User: What chemical problem does a nanobody face at this site on TAN1, the tRNA(Ser,Leu) C12 N-acetylase from Xanthobacter?

Model: The surface combines helices with a strand, and mixes acidic, basic and nonpolar side chains at close quarters. A binder has to cover the greasy parts while making up for the water it strips from polar groups. Nothing here is measured: every structure and effect on binding comes from a structure prediction model.

User: The target sequence is: MSSREPAAHRDGSSPVRPHHSSYRLAVAAEPATNLLLRLLEPFVIHDVLPGRIDCRTDADTLTVTIEFAAEEAVAVRLGQRLGVMVGVRRVDLATAEETAQMRAA

The starting nanobody is: QVQLQESGGGLVQAGGSLRLSCAASGQTSSLKSVGWFRQAPGKEREFVALIILSSDSTYYADSVQGRFTISRDNAETTVYLQMNSLKPEDTAVYYCAASLRLRAWTRNSYPYWGQGTQVTVSS

The predicted pose of the binder on its target:
Amino acid sequence: MSSREPAAHRDGSSPVRPHHSSYRLAVAAEPATNLLLRLLEPFVIHDVLPGRIDCRTDADTLTVTIEFAAEEAVAVRLGQRLGVMVGVRRVDLATAEETAQMRAA
Amino acid sequence: QVQLQESGGGLVQAGGSLRLSCAASGQTSSLKSVGWFRQAPGKEREFVALIILSSDSTYYADSVQGRFTISRDNAETTVYLQMNSLKPEDTAVYYCAASLRLRAWTRNSYPYWGQGTQVTVSS
């Protein structure tokens, strides 16, 4: 009588891949009709798909929050590119962990 | 409240160097980052460099990358901007600014500002 072991799950892990973290960009800008499209263009250029976009418009301000995963260098470049756009007033970048810590404090 | 005071500005020949200092005083324990901005005549104030106080991570505008270095003295809340290979287009009033945010590239993310120090680079 022979027995069979279940198929073992084989670990096919690759070498260490680049470190990605979850980021949140917070943007305040002038409420122009093309602004949201312009904010997203650098994400296309860097091949970063946002996981969540929240957009709120009030009388004088377009407020946009963009959540995404990326390597740090890419996230920083995105923040810098948005910060120099005409009509953009404020850009802040934090990790999801940093954002949670600021809210808990 | 936080007060910031810049020093070290002046007149220098192209290719020369200057080091700016920014001394912070008051309730500085809540600050997360310090940055430098500059404003040339007739232009908007622009980001130059920032340092994150908890990690000493640094970030630079493309126009100064490789020429300018931001650093700080951990024993005091004093931040420095070492400016090397200066060019006439670096002529501006340089402002120190401090933020409760970690990474911010726009002036409106900085609630605290110094009065500015003039840097003039002659040909």
């Amino acid at each position: 009588m022979s027995s069979r072991e279940p198929a073992a799950h084989r670990d096919g892990s690759s070498p260490v891949r680049p470190h990605h973290s979850s980021y949140r960009l917070a943007v305040a800008a002038e409420p122009a009709t093309n602004l949201l499209l312009r904010l997203l263009e650098p994400f296309v250029i860097h091949d970063v798909l946002p996981g969540r976009i929240d957009c709120r418009t009030d009388a004088d301000t377009l407020t946009v929050t963009i959540e995404f995963a990326a390597e740090e260098a890419v996230a920083v470049r995105l923040g810098q590119r948005l910060g120099v756009m005409v009509g953009v007033r404020r850009v802040d970048l934090a990790t999801a962990e940093e954002t949670a810590q600021m809210r808990a404090a | 409240q936080v007060q910031l005071q810049e020093s070290g500005g002046g007149l220098v020949q192209a290719g020369g160097s200057l080091r700016l200092s920014c001394a912070a005083s008051g309730q500085t324990s809540s600050l997360k980052s310090v940055g430098w901005f500059r404003q040339a005549p007739g232009k908007e104030r622009e980001f130059v460099a920032l340092i994150i106080l908890s990690s000493d991570s640094t970030y630079y505008a493309d126009s100064v990358q490789g020429r300018f270095t931001i650093s700080r003295d951990n024993a005091e809340t004093t931040v420095y901007l070492q400016m090397n290979s200066l060019k006439p287009e670096d002529t501006a009033v340089y402002y120190c600014a401090a933020s409760l945010r970690l990474r911010a590239w726009t002036r409106n993310s900085y609630p605290y500002w110094g009065q500015g120090t003039q840097v003039t680079v002659s040909s």

Numbering runs sequentially along each chain, without an antibody scheme. How do the two meet?

Model: The binder's CDR3 lies along the target's R89 to L93 strand and reaches the helical residues on either side. The binder's Y59, Y60 and D62 meet the target helix spanning E72 to Q80. Each mutant carries a single binder change and is compared with the incumbent, the best design so far.

User: How does R101S, in CDR3, stack up against the starting design?

Model: Ahead of it in predicted binding. The binder's R101 touches the target's D92 but holds its positive charge near the target's R90. Serine stays against D92 and hydrogen-bonds to it, so the gain probably reflects less repulsion and a better polar fit. This mutant becomes the incumbent.

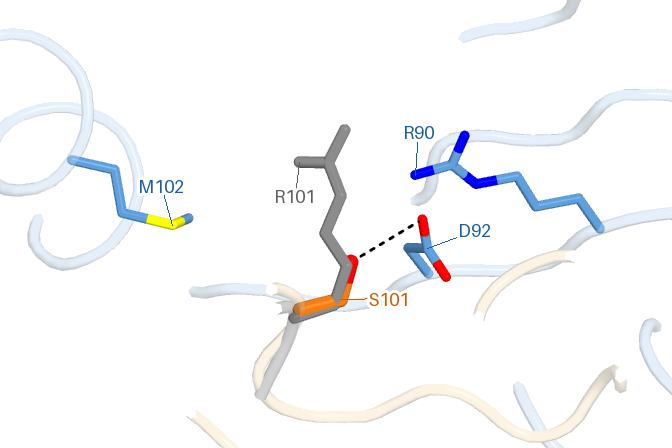
R101S near the target's R90, D92 and M102, with the old side chain in gray, the new one in orange and target residues in blue. Here and below, any dashes link polar atoms that lie close in one sampled model; some don't hold up in repeat predictions, and the text doesn't count them.

User: Does R103I, further along CDR3, improve binding?

Model: No, it makes predicted binding far worse. Arginine lies against the target's L93, hydrogen-bonds to its backbone through both main chain and side chain, and forms a salt bridge with the target's E98. Isoleucine keeps only the packing and the main-chain bond. The binder's K32 picks up E98, but its Y59 and S101 lose hydrogen bonds. The arginine's polar tip seems hard to replace.

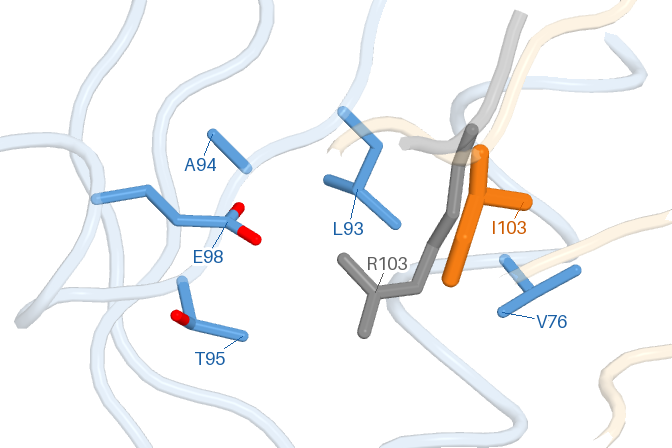
R103I with the target's V76, L93 and E98.

User: Does the CDR3 mutant T106Y represent an improvement?

Model: No, the prediction is a large regression. Threonine nestles among the target's G83, R89, R90 and V91, hydrogen-bonding to the backbone of R89 and V91. With tyrosine, the model cannot place the binder reliably. The ring is probably too big for a niche that suits a short hydroxyl side chain.

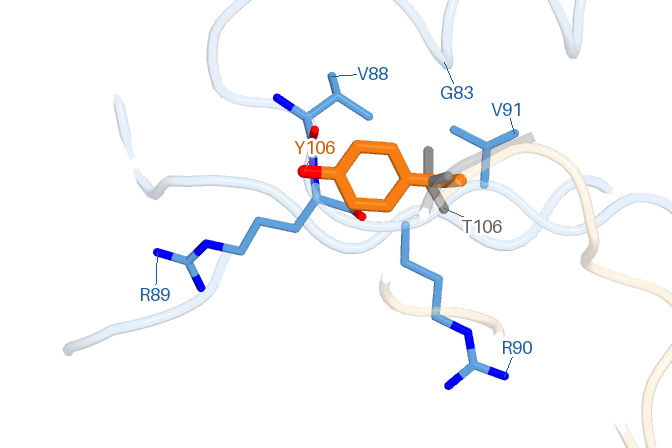
T106Y, overlaid on the earlier design's pose, with the target's G83, R89, R90 and V91.

User: What's W105F, next door, likely to do to binding?

Model: Likely enhance it. Phenylalanine covers the same target residues as tryptophan, V76, G79, Q80 and L93, and gains a main-chain hydrogen bond with the target's V91. The smaller ring may let the loop settle closer to the strand. Although the binder's S101 loses its bond to D92, the change is carried forward.

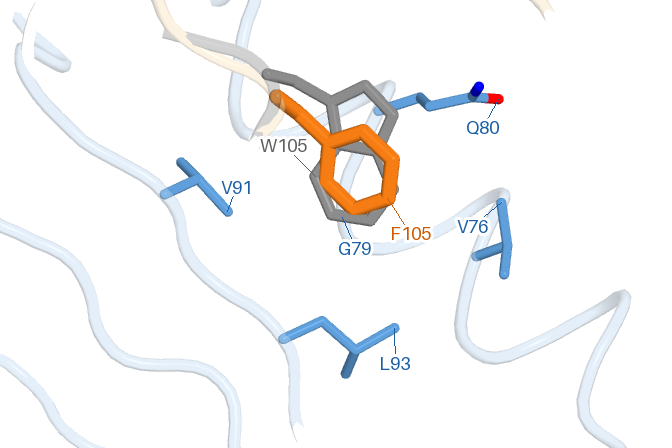
W105F among the target's V76, G79, Q80, V91 and L93.

User: How does A104I, also in CDR3, compare with the incumbent?

Model: Far behind it in the prediction. Alanine only grazes the target's V91 and D92, and isoleucine leaves the binding pose uncertain. Light contact need not mean spare room: a branched side chain could crowd the strand or distort the loop.

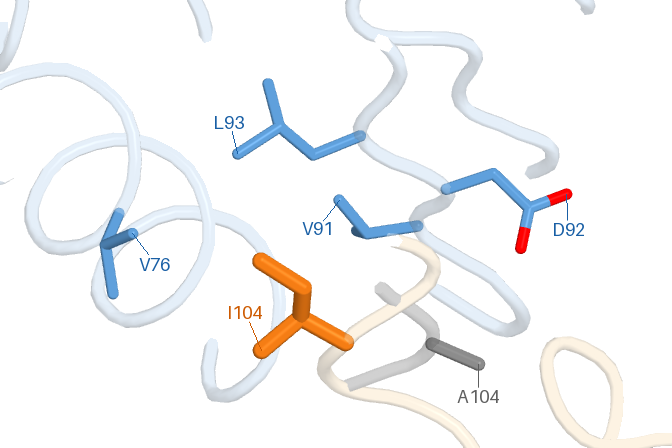
A104I beside the target's V91, D92 and L93.

User: Does S109T, later in that loop, improve binding?

Model: No, binding is predicted to be much worse. In the incumbent, the serine hydrogen-bonds to the target's D92. Threonine also has a hydroxyl, yet loses that bond and just brushes the target's R90 and V91. Its extra methyl may be awkward to accommodate.

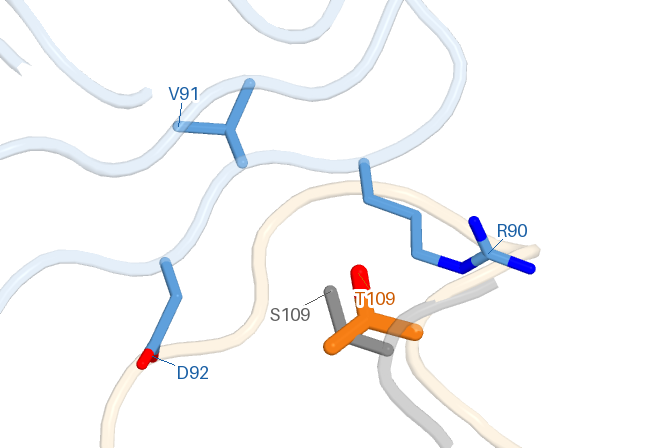
S109T facing the target's R90, V91 and D92.

User: Is the S109V mutant an improvement?

Model: No, a large predicted regression. Valine rests against the target's R90 and cannot hydrogen-bond to D92, while the binder's T106 loses its packing with the target's R89. Valine and threonine both branch right next to the backbone, which suggests a problem of shape.

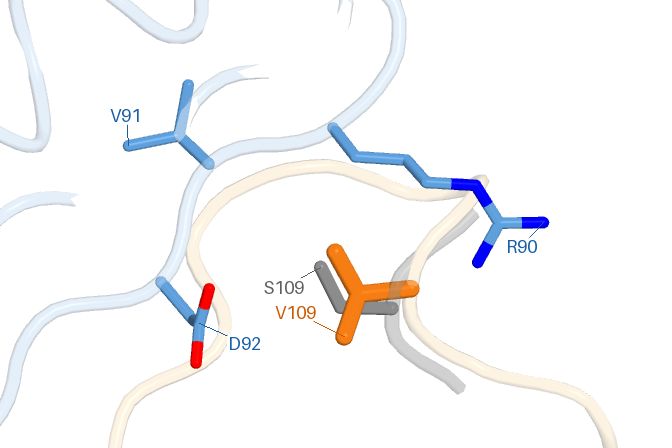
S109V alongside the target's R90, V91 and D92.

User: What's Y59G, in CDR2, likely to do?

Model: Likely diminish binding. Tyrosine hydrogen-bonds to the target's E72 and covers its V76, whereas glycine hardly reaches V76. New contacts appear elsewhere, including a salt bridge from the binder's R103 to E72, but apparently they do not repay the loss of the ring and hydroxyl.

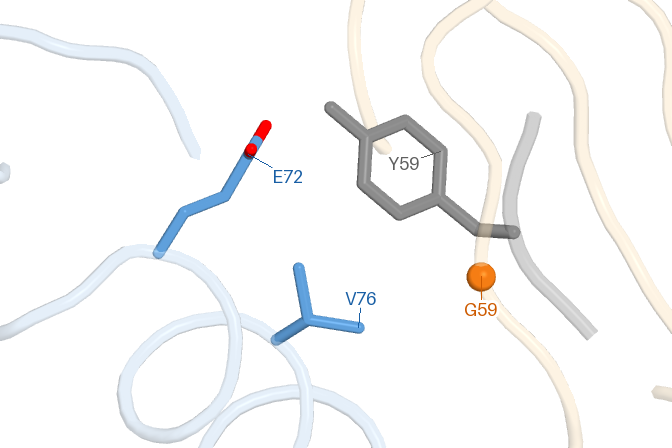
Y59G opposite the target's E72 and V76.

User: How does Y59W stack up against the incumbent?

Model: Far behind it in modelled binding. Tryptophan lies against the target's E72 and V76 but lacks tyrosine's hydrogen bond to E72. Glycine lacks it too and suffers less, so the larger ring may carry a cost of its own that the contacts don't reveal.

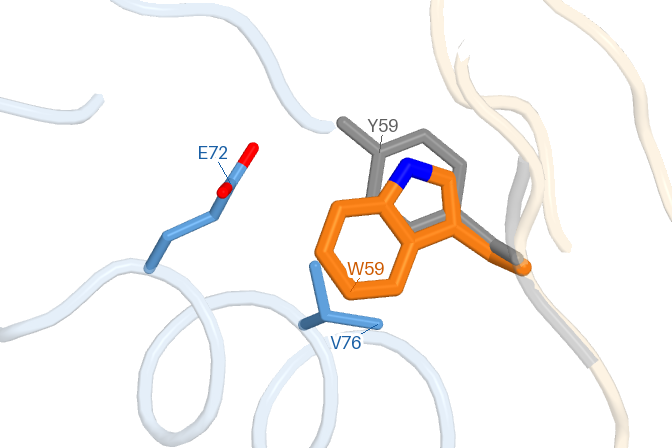
Y59W with the target's E72 and V76.

User: Does L102F, back in CDR3, improve binding?

Model: Yes, according to the prediction. Leucine leans on the target's E98, and phenylalanine keeps that contact while extending to the target's M102. Methionine's flexible, sulfur-containing side chain is a good partner for an aromatic ring, which plausibly explains the gain. The incumbent now carries R101S/L102F/W105F.

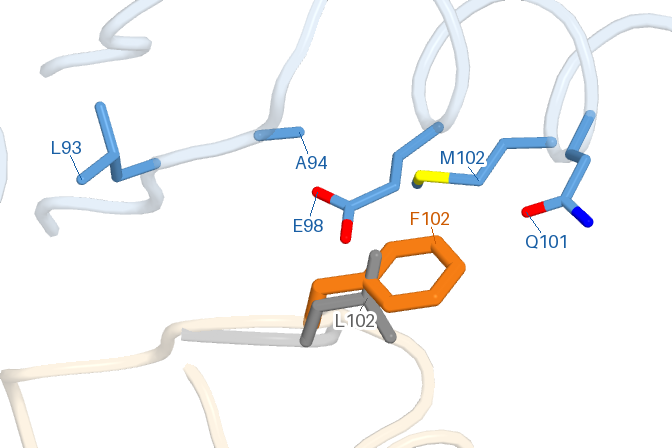
L102F near the target's E98, Q101 and M102.

User: Does the R103L mutant represent an improvement?

Model: No, a steep regression in predicted binding. Like isoleucine, leucine retains the packing and main-chain bond with the target's L93, but gives up the side-chain hydrogen bond and the salt bridge to E98. The binder's D62 and S109 gain polar contacts, seemingly too little to compensate.

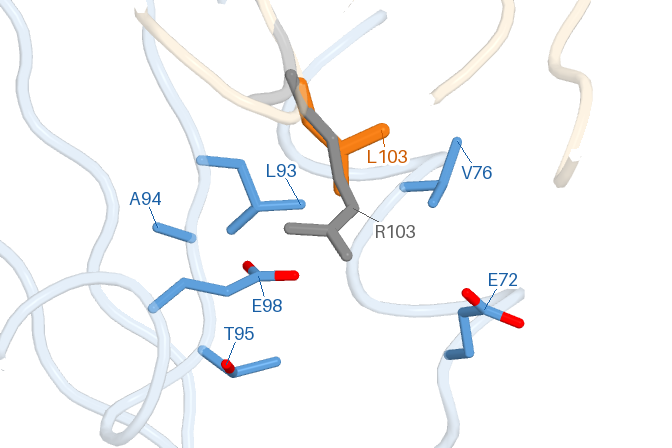
R103L beside the target's L93 and E98.

User: What's S109G likely to do to binding?

Model: Likely enhance it. Glycine gives up the hydrogen bond to the target's D92 and only skims R90 and D92. Meanwhile the binder's S101 trades packing against D92 for a hydrogen bond to R90, and its D62 forms a salt bridge with the target's R77. The lost bond alone therefore cannot explain the threonine and valine results; this position seems to favor minimal bulk or a flexible backbone. S109G joins the incumbent.

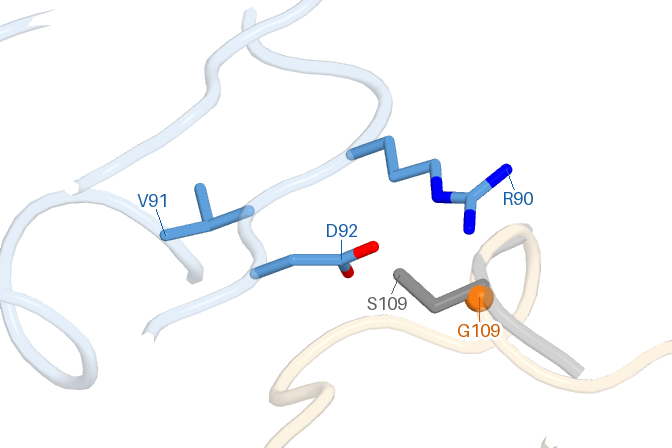
S109G next to the target's R90, V91 and D92.

User: How does Y59K fare against that incumbent?

Model: Behind it in predicted binding. Both residues touch the target's E72 and V76, and lysine replaces the hydrogen bond to E72 with a salt bridge. Complementary charge is apparently not enough. Tyrosine may do better by offering a rigid, suitably sized surface together with a well-placed hydroxyl.

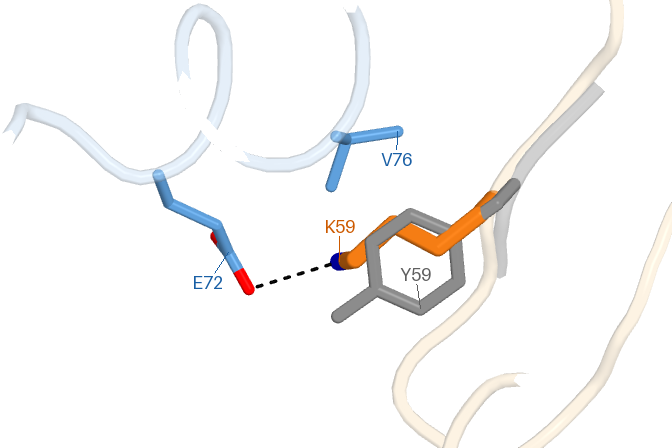
Y59K facing the target's E72 and V76.

User: Does R103Y improve binding?

Model: No, computed binding is far worse. Tyrosine preserves the packing and main-chain bond with the target's L93 and reaches its E72 and V76, hydrogen-bonding to E72. However, the E98 salt bridge and the side-chain bond to L93 vanish, as do the bonds from the binder's S101 to R90 and D92. Contacts on that helix appear to be a poor substitute.

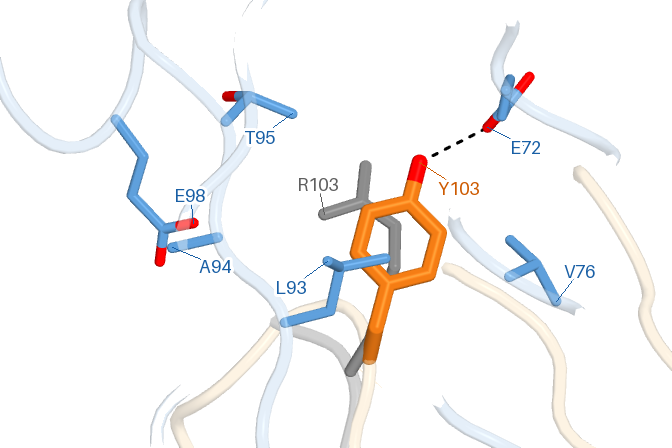
R103Y among the target's E72, V76, L93 and E98.

User: Is N108R, in CDR3, an improvement?

Model: No; predicted binding is neither better nor worse. Asparagine hydrogen-bonds to the backbone of the target's R89 and touches R90. Arginine loses that bond and lies along both residues, with its charge near R89, while the binder's S101 lets go of R90. Added packing may offset these costs. The incumbent keeps asparagine.

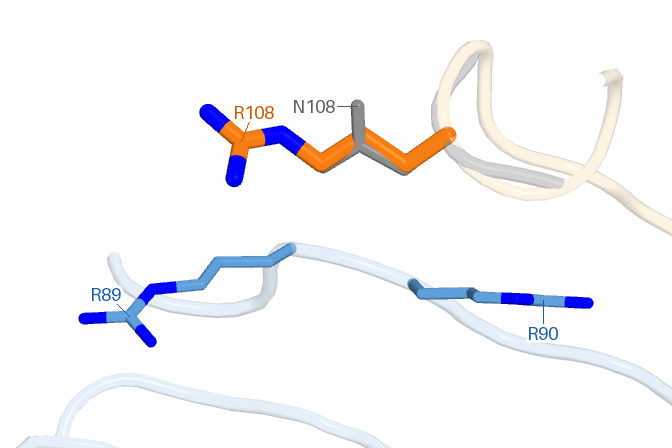
N108R alongside the target's R89 and R90.

User: What's R103H likely to do?

Model: Likely diminish binding sharply. No dependable pose emerges, so histidine's contacts cannot be read. It is shorter than arginine and mostly uncharged at neutral pH, so it probably cannot both bond to the target's L93 backbone and pair with E98. Isoleucine, leucine and tyrosine share that shortcoming.

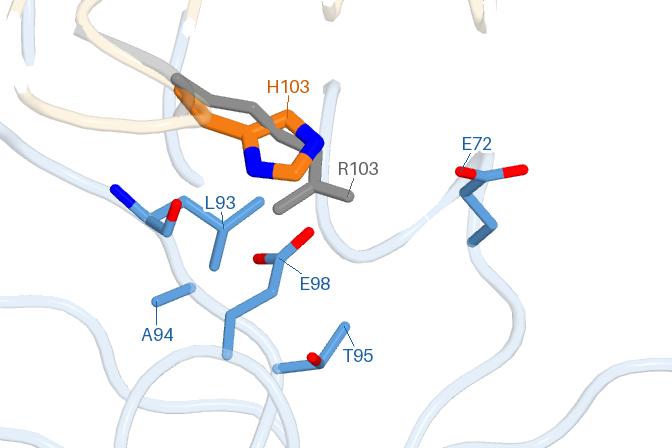
R103H near the target's L93 and E98.

User: How does K32Y, in CDR1, stack up?

Model: Far behind the incumbent in the prediction. The lysine makes only glancing contact with the target's Q101, yet with tyrosine the model no longer settles on a trustworthy complex. The contacts don't explain so large an effect.

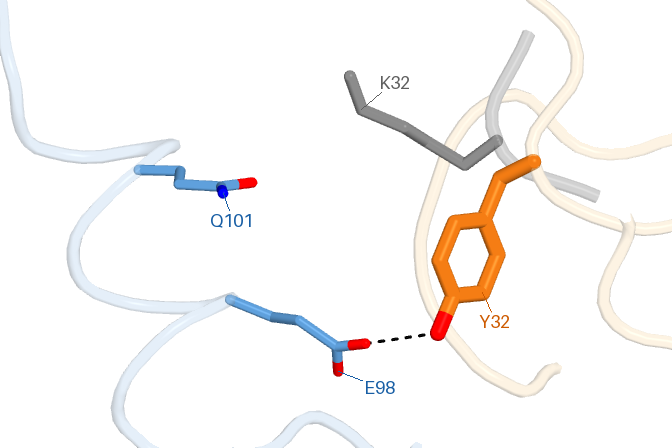
K32Y with the target's E98 and Q101.

User: Does N108D improve binding?

Model: No, it's predicted to be roughly neutral. Aspartate loses asparagine's hydrogen bond to the target's R89 backbone and rests against R89 and R90 without forming a salt bridge. Since opposite charges give much the same result, this position seems tolerant. The incumbent stands.

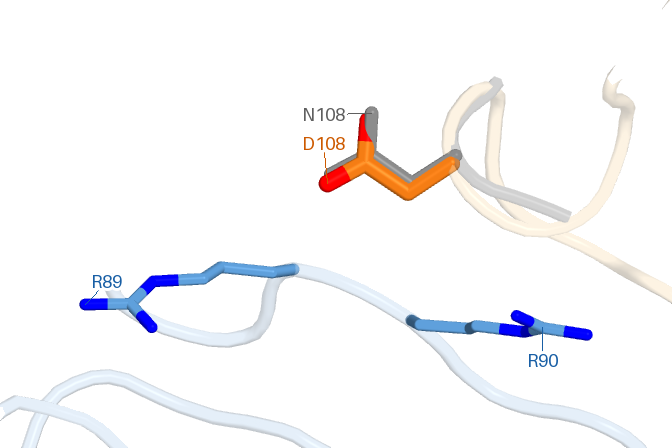
N108D beside the target's R89 and R90.

User: Which design comes out best overall?

Model: The one carrying R101S/L102F/W105F/S109G. Its predicted binding is far better than that of the starting nanobody, and its interface is modelled with confidence.

Its sequence is: QVQLQESGGGLVQAGGSLRLSCAASGQTSSLKSVGWFRQAPGKEREFVALIILSSDSTYYADSVQGRFTISRDNAETTVYLQMNSLKPEDTAVYYCAASLSFRAFTRNGYPYWGQGTQVTVSS

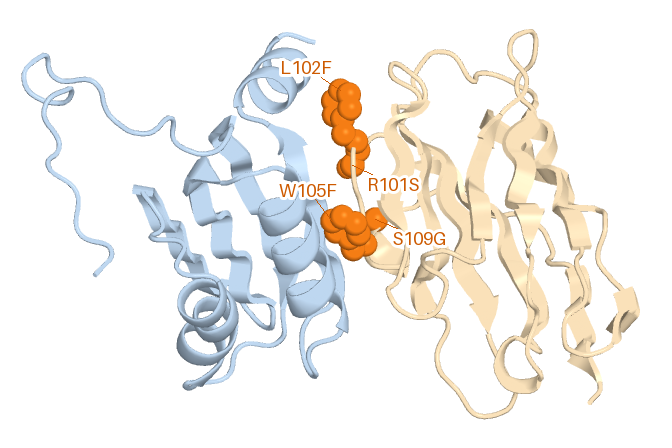
The whole final complex, with the target in pale blue, the binder in pale orange and the side chains that differ from the start as orange spheres.

User: So what does this target want from a binder?

Model: The predictions favor a CDR3 that fits closely along the target's strand, with main-chain hydrogen bonds to V91 and L93. At its center, they favor the binder's R103 for its reach to the target's L93 backbone and E98, and the compact T106 for bonding to the backbone of R89 and V91. Phenylalanine suits binder position 102, against the target's E98 and M102, and position 105, between V76, G79, Q80 and L93.

Small residues are preferred around these: serine at binder position 101, bonding to the target's R90 and D92, alanine at 104 and glycine at 109. On the neighboring target helix, the binder's Y59 serves E72 and V76 better than any alternative tried. Its Y60 and D62 contact Q80 and R77, though neither is varied here, and position 108 accepts either charge without gain.

The predictions argue against arginine at binder position 101, branched side chains at 104 or 109, tyrosine at 32 or 106, and replacing R103 or Y59.